# Minibinder interface on a Sphingobacterium GNAT acetyltransferase

The binder covered a surface near the N-terminus of a Sphingobacterium acetyltransferase (GNAT) family protein, where short helices and loops presented aromatic, aliphatic and polar side chains. All structures and outcomes described here were computed, and none was measured.

Target sequence: MTDWYIEQVFAARTWKLRKEVFSAKGHLSEVMLDGDFEAAHFAAYSGDEVVGILTLLSSEGDYEILYFAVHPDFRKKGAGSALLGYALQFVKTVEGRSLFVRATSEQQHFWIRNGFVMMKESGKPDRLPSSSHCLQRDVENNANHVRYAWQSI

Starting design, a helical minibinder of 88 residues: MRFKRLRDAKTARDVVRYFFPIDESGDASPEVYEEMKEVAEEFIEERRRSGGRRRRELYKMVQLIPSFIYYLYEDEDAYERILAALRR

Predicted complex (target, then binder):
């Protein structure tokens, strides 16, 4: 089902679900980004409730997907793919150079299905000045992540 | 330094240092709500009289306040009114 209501939203509209999915026992300080007000944020709605979120953070035209989540009760109903579609359209509209995500191998099927290609040769360094944007994230997250990029047309 | 009053914040980081303890302790009182609205208006007025770096910093500070109002009190109307005033 791809008939989701999606819109670009202000950062704070994503914070409740972001916290619930990524730091349920913690506080907002654990999931807030330094770049939250420069980033683009998207929400998927069920009625008046935000049930899906996606954040795009950029450096020099390269866009990274962060905090991509769908509320557990709403998964497998197409909200994630709908959010990705809006994110891709946004990057195309602003003439971004790339759109990528760092994801685990467990997530690979989803990203491949949605048109992303695993970047086997990531000889290019990360273009985002990354650690300053993921304020207090543990260092081992990067060790288990592989870069997936949208293949340009 | 711990900030007792939001109006004493000089930077966006000071605004964050004011709000995170309130969130963490659950002390989101009606008094804090009114202070946030009053201070946001004060910062908006100061921004109108400011230039350069100070003007840009005040913009960041004001963006944070209605965002925290929305998060702590679920008050979208206050969020929108403050941001509309900032853009004028």
């Amino acid at each position: 089902m791809t008939d989701w209501y999606i819109e670009q939203v202000f950062a704070a509209r994503t914070w409740k679900l972001r916290k619930e999915v990524f730091s349920a026992k913690g506080h907002l300080s654990e999931v807030m980004l330094d770049g939250d007000f420069e980033a683009a944020h998207f929400a998927a709605y069920s009625g008046d409730e935000v049930v899906g979120i996606l954040t795009l953070l950029s450096s020099e035209g390269d866009y990274e997907i962060l905090y991509f989540a769908v509320h557990p009760d709403f998964r497998k109903k197409g909200a994630g793919s709908a959010l990705l579609g809006y994110a891709l359209q946004f990057v195309k509209t602003v003439e971004g150079r790339s759109l990528f995500v760092r994801a685990t191998s467990e997530q690979q099927h989803f990203w491949i299905r949605n048109g992303f290609v695993m970047m086997k040769e990531s000889g290019k360094p990360d273009r985002l000045p990354s650690s300053s944007h993921c304020l207090q994230r543990d260092v081992e997250n990067n060790a288990n992540h592989v870069r997936y990029a949208w293949q340009s047309i | 330094m711990r900030f007792k009053r939001l109006r004493d914040a000089k930077t966006a980081r000071d605004v964050v240092r004011y709000f995170f303890p309130i969130d963490e302790s659950g002390d989101a009182s009606p008094e804090v709500y009114e202070e946030m609205k009053e201070v946001a208006e004060e910062f908006i007025e100061e921004r109108r009289r400011s230039g350069g770096r100070r003007r840009r910093e005040l913009y960041k500070m004001v963006q944070l306040i209605p965002s925290f109002i929305y998060y702590l009190y679920e008050d979208e109307d206050a969020y929108e009114r403050i941001l509309a005033a900032l853009r004028r």

Each variant was built from the current lead, meaning the best design up to that point, and compared with it.

## Helix 3 and the surface around target Trp15

The first edit, Y71W, replaced a helix 3 tyrosine that lay against target Trp15 and Leu28. The variant was less likely to bind, by the model. Tryptophan kept both partners and also reached target Lys16 and Lys19, so the wider contact did not explain the loss.

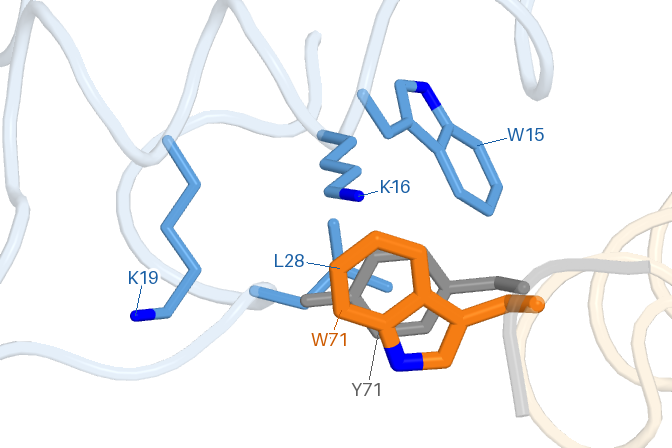
Y71W beside target Trp15, Lys16, Lys19 and Leu28, with the old side chain in gray, the new one in orange and target residues in blue. These views use one predicted model apiece and draw its polar contacts as dashes; some don't hold up in repeat predictions, and the text doesn't count them.

F68A removed the ring of binder Phe68, which sat among target Trp15, Leu28 and Met32. A large predicted loss followed. Alanine made no lasting contact, the binder shifted, and its Tyr70 left target Arg13. A methyl group was probably too small to fill this hydrophobic site.

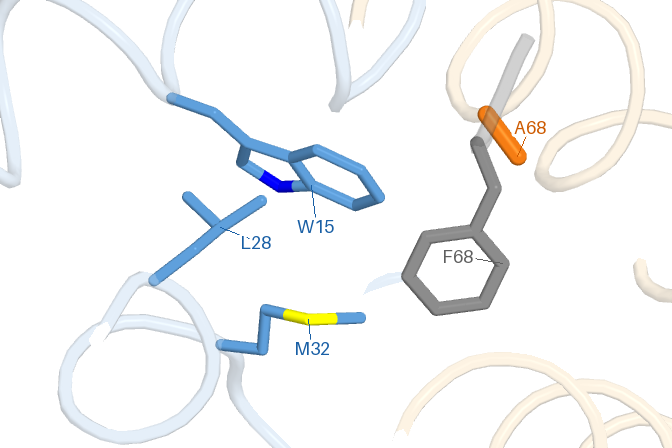
F68A with target Trp15, Leu28 and Met32.

F68T changed the same phenylalanine, together with Y79W at a helix 4 tyrosine that touched target Phe10. The pair was far inferior by the score. Thr68 only grazed Trp15, while Trp79 stayed on Phe10. The binder moved, forming new contacts that included a salt bridge from its Lys60 to target Asp34. Given the alanine result, the missing ring at 68 was the likelier cause.

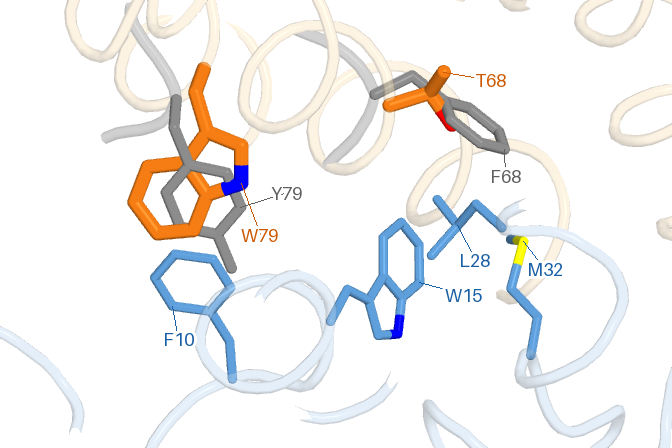
F68T and Y79W with target Phe10, Trp15, Leu28 and Met32.

S67Y enlarged a helix 3 serine lying against target Trp15 and Phe37, and E76F replaced the helix 4 glutamate that formed a salt bridge with target Arg13. By the model, this variant was much less likely to bind. It could not be placed reliably on the target. Crowding at 67, the missing charge at 76, or both may have been responsible.

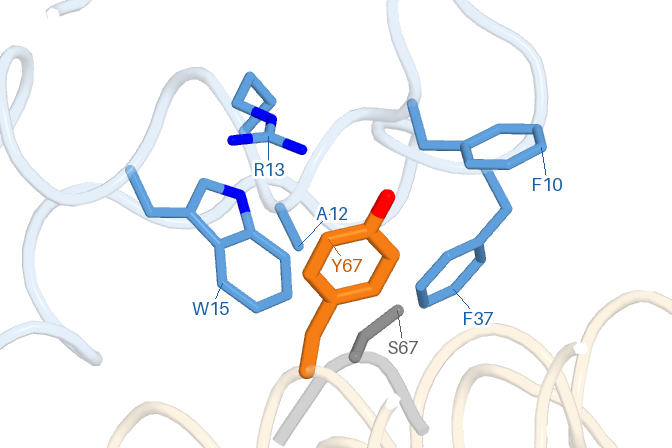
S67Y with target Phe10, Ala12, Arg13, Trp15 and Phe37.

F68E put a carboxylate in place of the ring that met target Trp15, Leu28 and Met32. The predicted loss was large, and no dependable binding arrangement emerged. Glutamate presumably combined the loss of hydrophobic bulk with the cost of burying a charge.

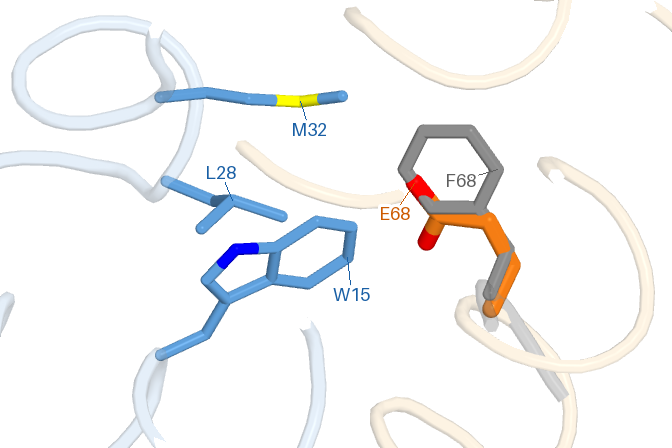
F68E overlaid on the earlier design's pose, with target Trp15, Leu28 and Met32.

S67I and Y79V placed branched side chains where serine had touched target Trp15 and Phe37 and tyrosine had touched target Phe10. This design was far inferior by the score, and its position on the target was uncertain. Isoleucine may have been too bulky or valine too short, but the pairing could not separate these effects.

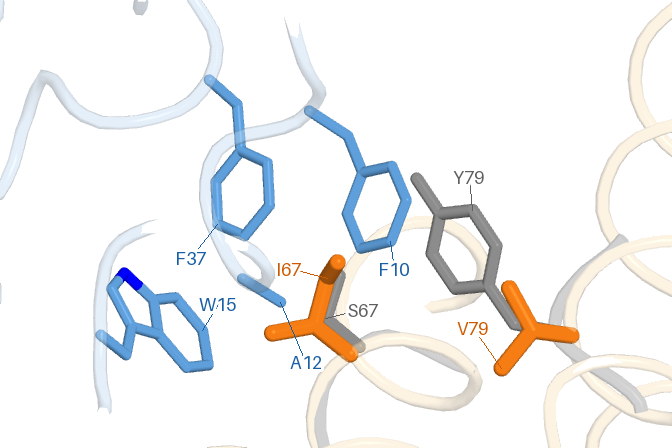
S67I and Y79V overlaid on the earlier design's pose, with target Phe10, Ala12, Trp15 and Phe37.

## The loop after helix 3 and the contact with target Phe37

E74Q neutralized a loop glutamate that only brushed target Lys16. It brought a predicted gain and became the current lead. Gln74 had no persistent partner on the target. Elsewhere, binder Glu76 gained contact with target Phe10, and binder Phe20 lost contact with Met32. These small rearrangements offered no clear reason for the gain.

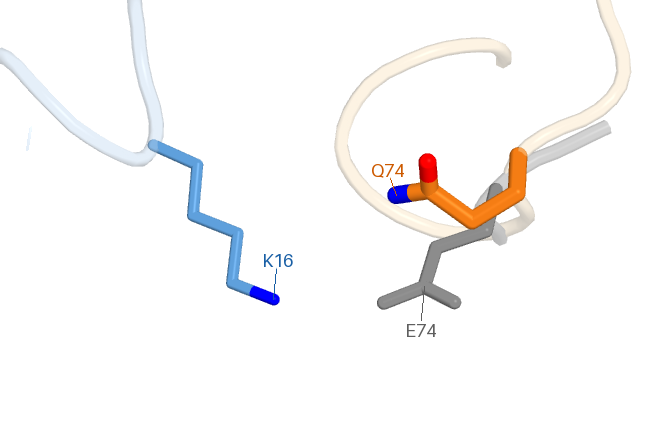
E74Q near target Lys16.

L64N and Y79N substituted amides for the helix 3 leucine on target Phe37 and the tyrosine on target Phe10. The model made this variant much less likely to bind and found no convincing placement for it. Small polar groups were probably poor partners for these rings, although either edit could have dominated.

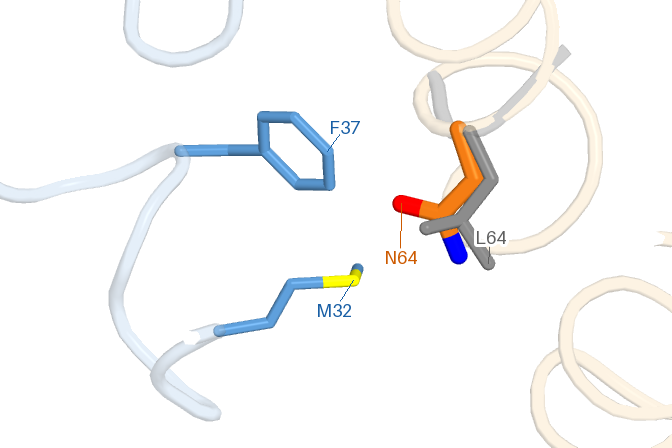
L64N overlaid on the earlier design's pose, with target Met32 and Phe37.

L64Y exchanged that leucine, whose partner was target Phe37, for an aromatic residue. The result was a large predicted loss. Tyr64 reached target Trp15 and Met32 as well as Phe37, while binder Glu76 lost its contact with Phe10. The larger ring may have disturbed how helix 3 sat, though the contacts did not establish this.

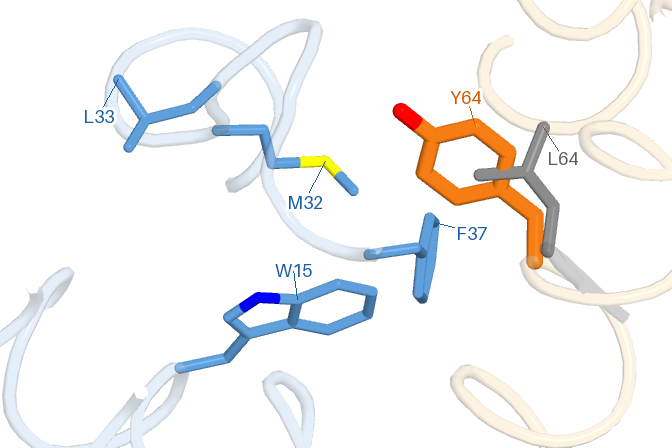
L64Y with target Trp15, Met32, Leu33 and Phe37.

## Helix 1 and the patch around target Phe10

F20N replaced a helix 1 phenylalanine resting on target Ser29, while Y70F removed the hydroxyl from a helix 3 tyrosine lying across target Phe10, Ala12 and Arg13. Superior by the score, this variant became the current lead and retained E74Q. Asn20 touched target His27 and hydrogen-bonded to Ser29, and Phe70 kept the tyrosine's partners. Binder Phe19 now met target Leu28, whereas Phe68 left Leu28 and Glu24 left His27. An amide plausibly suited the polar edge around Ser29, but this comparison could not credit either edit alone.

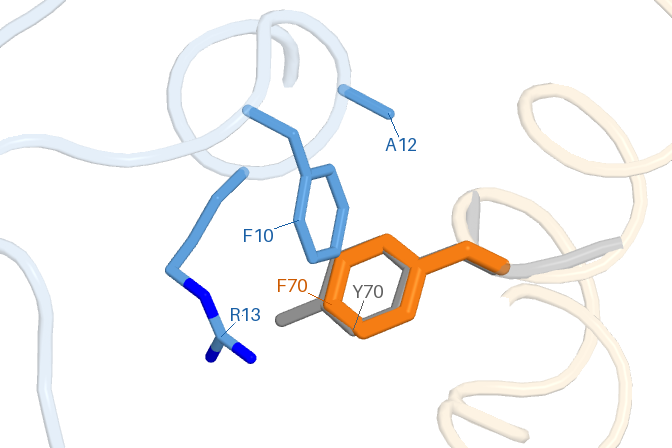
Y70F with target Phe10, Ala12 and Arg13.

F19A trimmed the binder ring on target Leu28, and E76Q neutralized the glutamate that touched target Phe10 and paired with Arg13. Together they gave a large predicted loss, with no trustworthy model of the complex. Losing the hydrophobic contact, the salt bridge or both could have accounted for it.

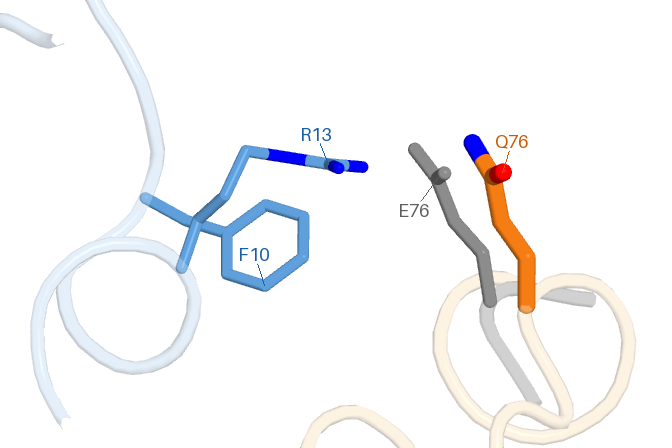
E76Q overlaid on the earlier design's pose, with target Phe10 and Arg13.

F70I swapped the ring spanning target Phe10, Ala12 and Arg13 for a branched aliphatic group. By the model, binding became less likely. Isoleucine kept the same partners, but contacts rearranged around helix 1: binder Phe19 left target Leu28, Asn20 lost its hydrogen bond to Ser29, and Asp23 lost one to the Leu28 backbone. A flat ring at 70 may have seated the whole binder better.

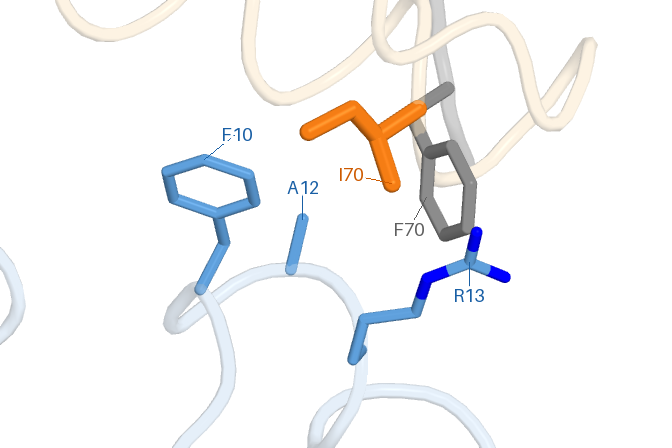
F70I with target Phe10, Ala12 and Arg13.

K60R altered a helix 3 lysine that had no regular contact with the target. The variant was about level by the score and was not carried forward. Arginine likewise found no steady partner, as might be expected for a charge-preserving edit outside the interface.

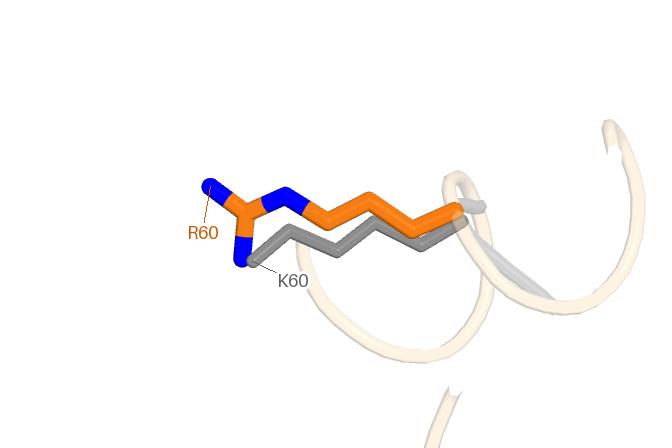
K60R, with no target residue close enough to be drawn.

N20L replaced the asparagine that touched target His27 and hydrogen-bonded to Ser29. This was a predicted loss. Leucine still touched Ser29, but its side chain could not form that bond. Binder Phe19 and Asp23 both lost their contacts with target Leu28, while Glu24 returned to His27 and Phe68 to Leu28. Because Phe70 was unchanged, the result suggested that Asn20 itself helped to position helix 1.

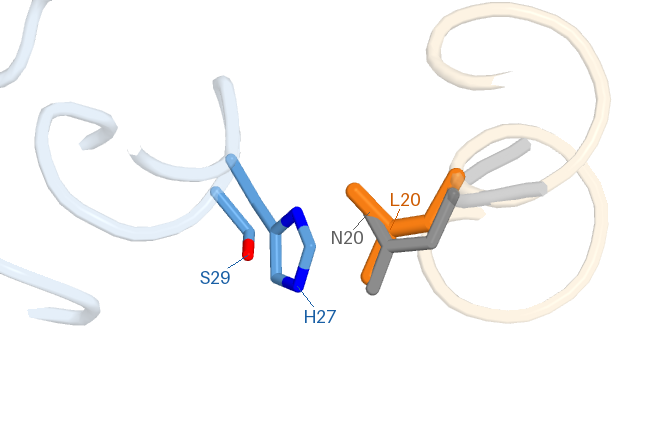
N20L with target His27 and Ser29.

## The aromatic face of helix 3 and its neighbors

Y71R replaced the tyrosine then touching target Trp15, Lys16 and Leu28, and E76L replaced the glutamate on target Phe10 and Arg13. The variant was far inferior by the score and had no well-defined position on the target. Arginine may have been repelled by the nearby target lysines, and leucine could not keep the salt bridge, but neither effect was isolated.

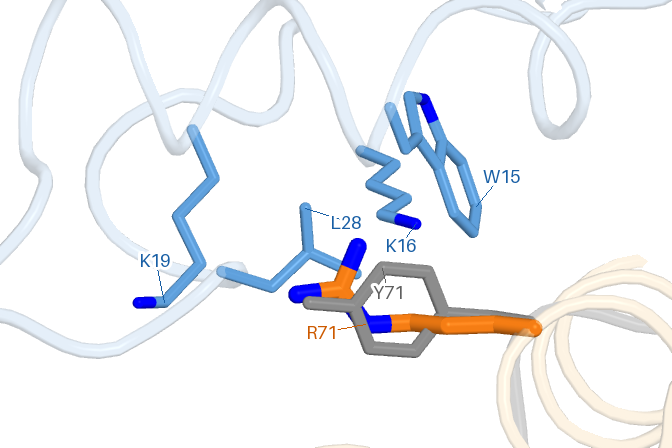
Y71R overlaid on the earlier design's pose, with target Trp15, Lys16, Lys19 and Leu28.

N20L and L64Y were then combined, changing the asparagine at target His27 and Ser29 and the leucine at target Phe37. The model rated the pair less likely to bind. Leu20 touched Ser29, Tyr64 met Met32 and Phe37, and binder Lys60 paired with target Asp34. Binder Phe19 and Asp23 again let go of Leu28. The loss was milder than with L64Y alone in an earlier lead, so the cost of that tyrosine may have depended on the surrounding design.

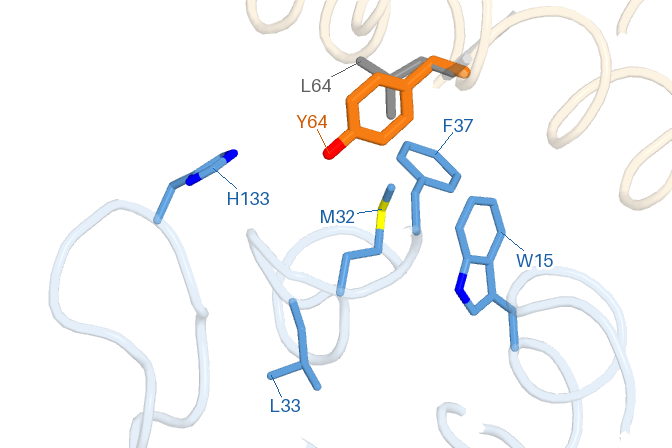
L64Y with target Trp15, Met32, Leu33, Phe37 and His133.

E80N changed a helix 4 glutamate with no stable target contact. Predicted binding was essentially unchanged, and the current lead was kept. Asparagine also stayed clear of the target, suggesting that the charge here mattered little.

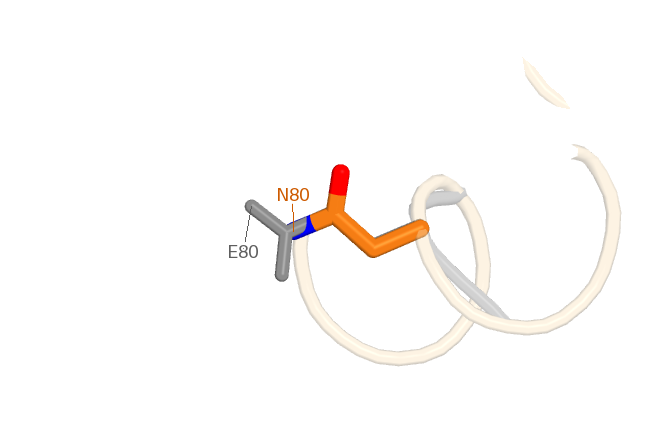
E80N, with no target residue near enough to be drawn.

Q63K changed a helix 3 glutamine lying against target Phe37, and F70D changed the ring on target Phe10, Ala12 and Arg13. A large predicted loss resulted. Lys63 still touched Phe37. Asp70 formed a salt bridge with Arg13 but gave up Phe10 and Ala12, and binder Glu76 also left Phe10. The new ion pair probably could not replace the ring's hydrophobic contact, although Q63K may have contributed.

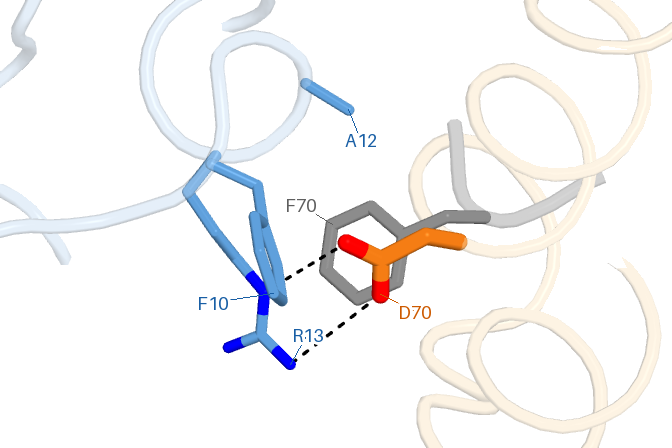
F70D with target Phe10, Ala12 and Arg13.

## The whole interface

The best design overall carried F20N, Y70F and E74Q. By the model, it was much more likely to bind than the starting design, and its interface was predicted with confidence.

Final sequence: MRFKRLRDAKTARDVVRYFNPIDESGDASPEVYEEMKEVAEEFIEERRRSGGRRRRELYKMVQLIPSFIFYLYQDEDAYERILAALRR

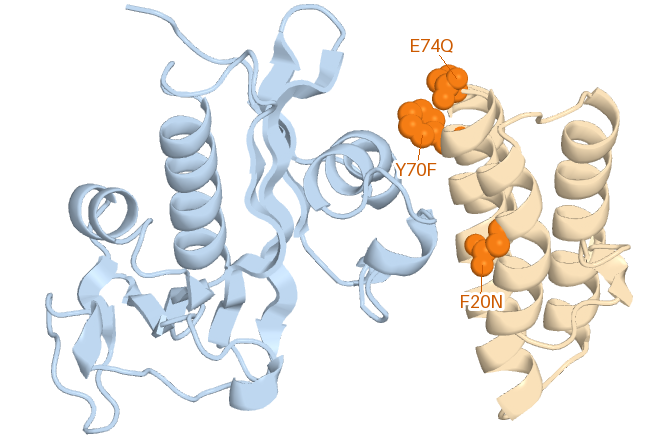
The final complex, with the target in pale blue, the binder in pale orange and the side chains that differ from the start as orange spheres.

The predictions favored a largely hydrophobic helix 3 face. Binder Phe68, against target Trp15 and Met32, was the clearest requirement, since every smaller or charged replacement came with a large predicted loss. An aromatic ring at 70 suited target Phe10, Ala12 and Arg13. Tyrosine was preferred to tryptophan at 71, and leucine to tyrosine at 64, beside target Phe37.

At the edges, the predictions favored a hydrogen-bonding asparagine at binder position 20 for target Ser29, accompanied by Phe19 and Asp23 at target Leu28. Glutamine was preferred to glutamate at 74, for unclear reasons. Small Ser67, acidic Glu76 and aromatic Phe19 and Tyr79 appeared worth keeping, although they were only ever changed in paired edits. Positions 60 and 80 tolerated the substitutions tried.

The predictions argued against stripping rings from the hydrophobic patches or putting charges in their place. They also argued against adding bulk simply to reach more of the target, since larger rings at 64 and 71 made extra contacts while lowering predicted binding.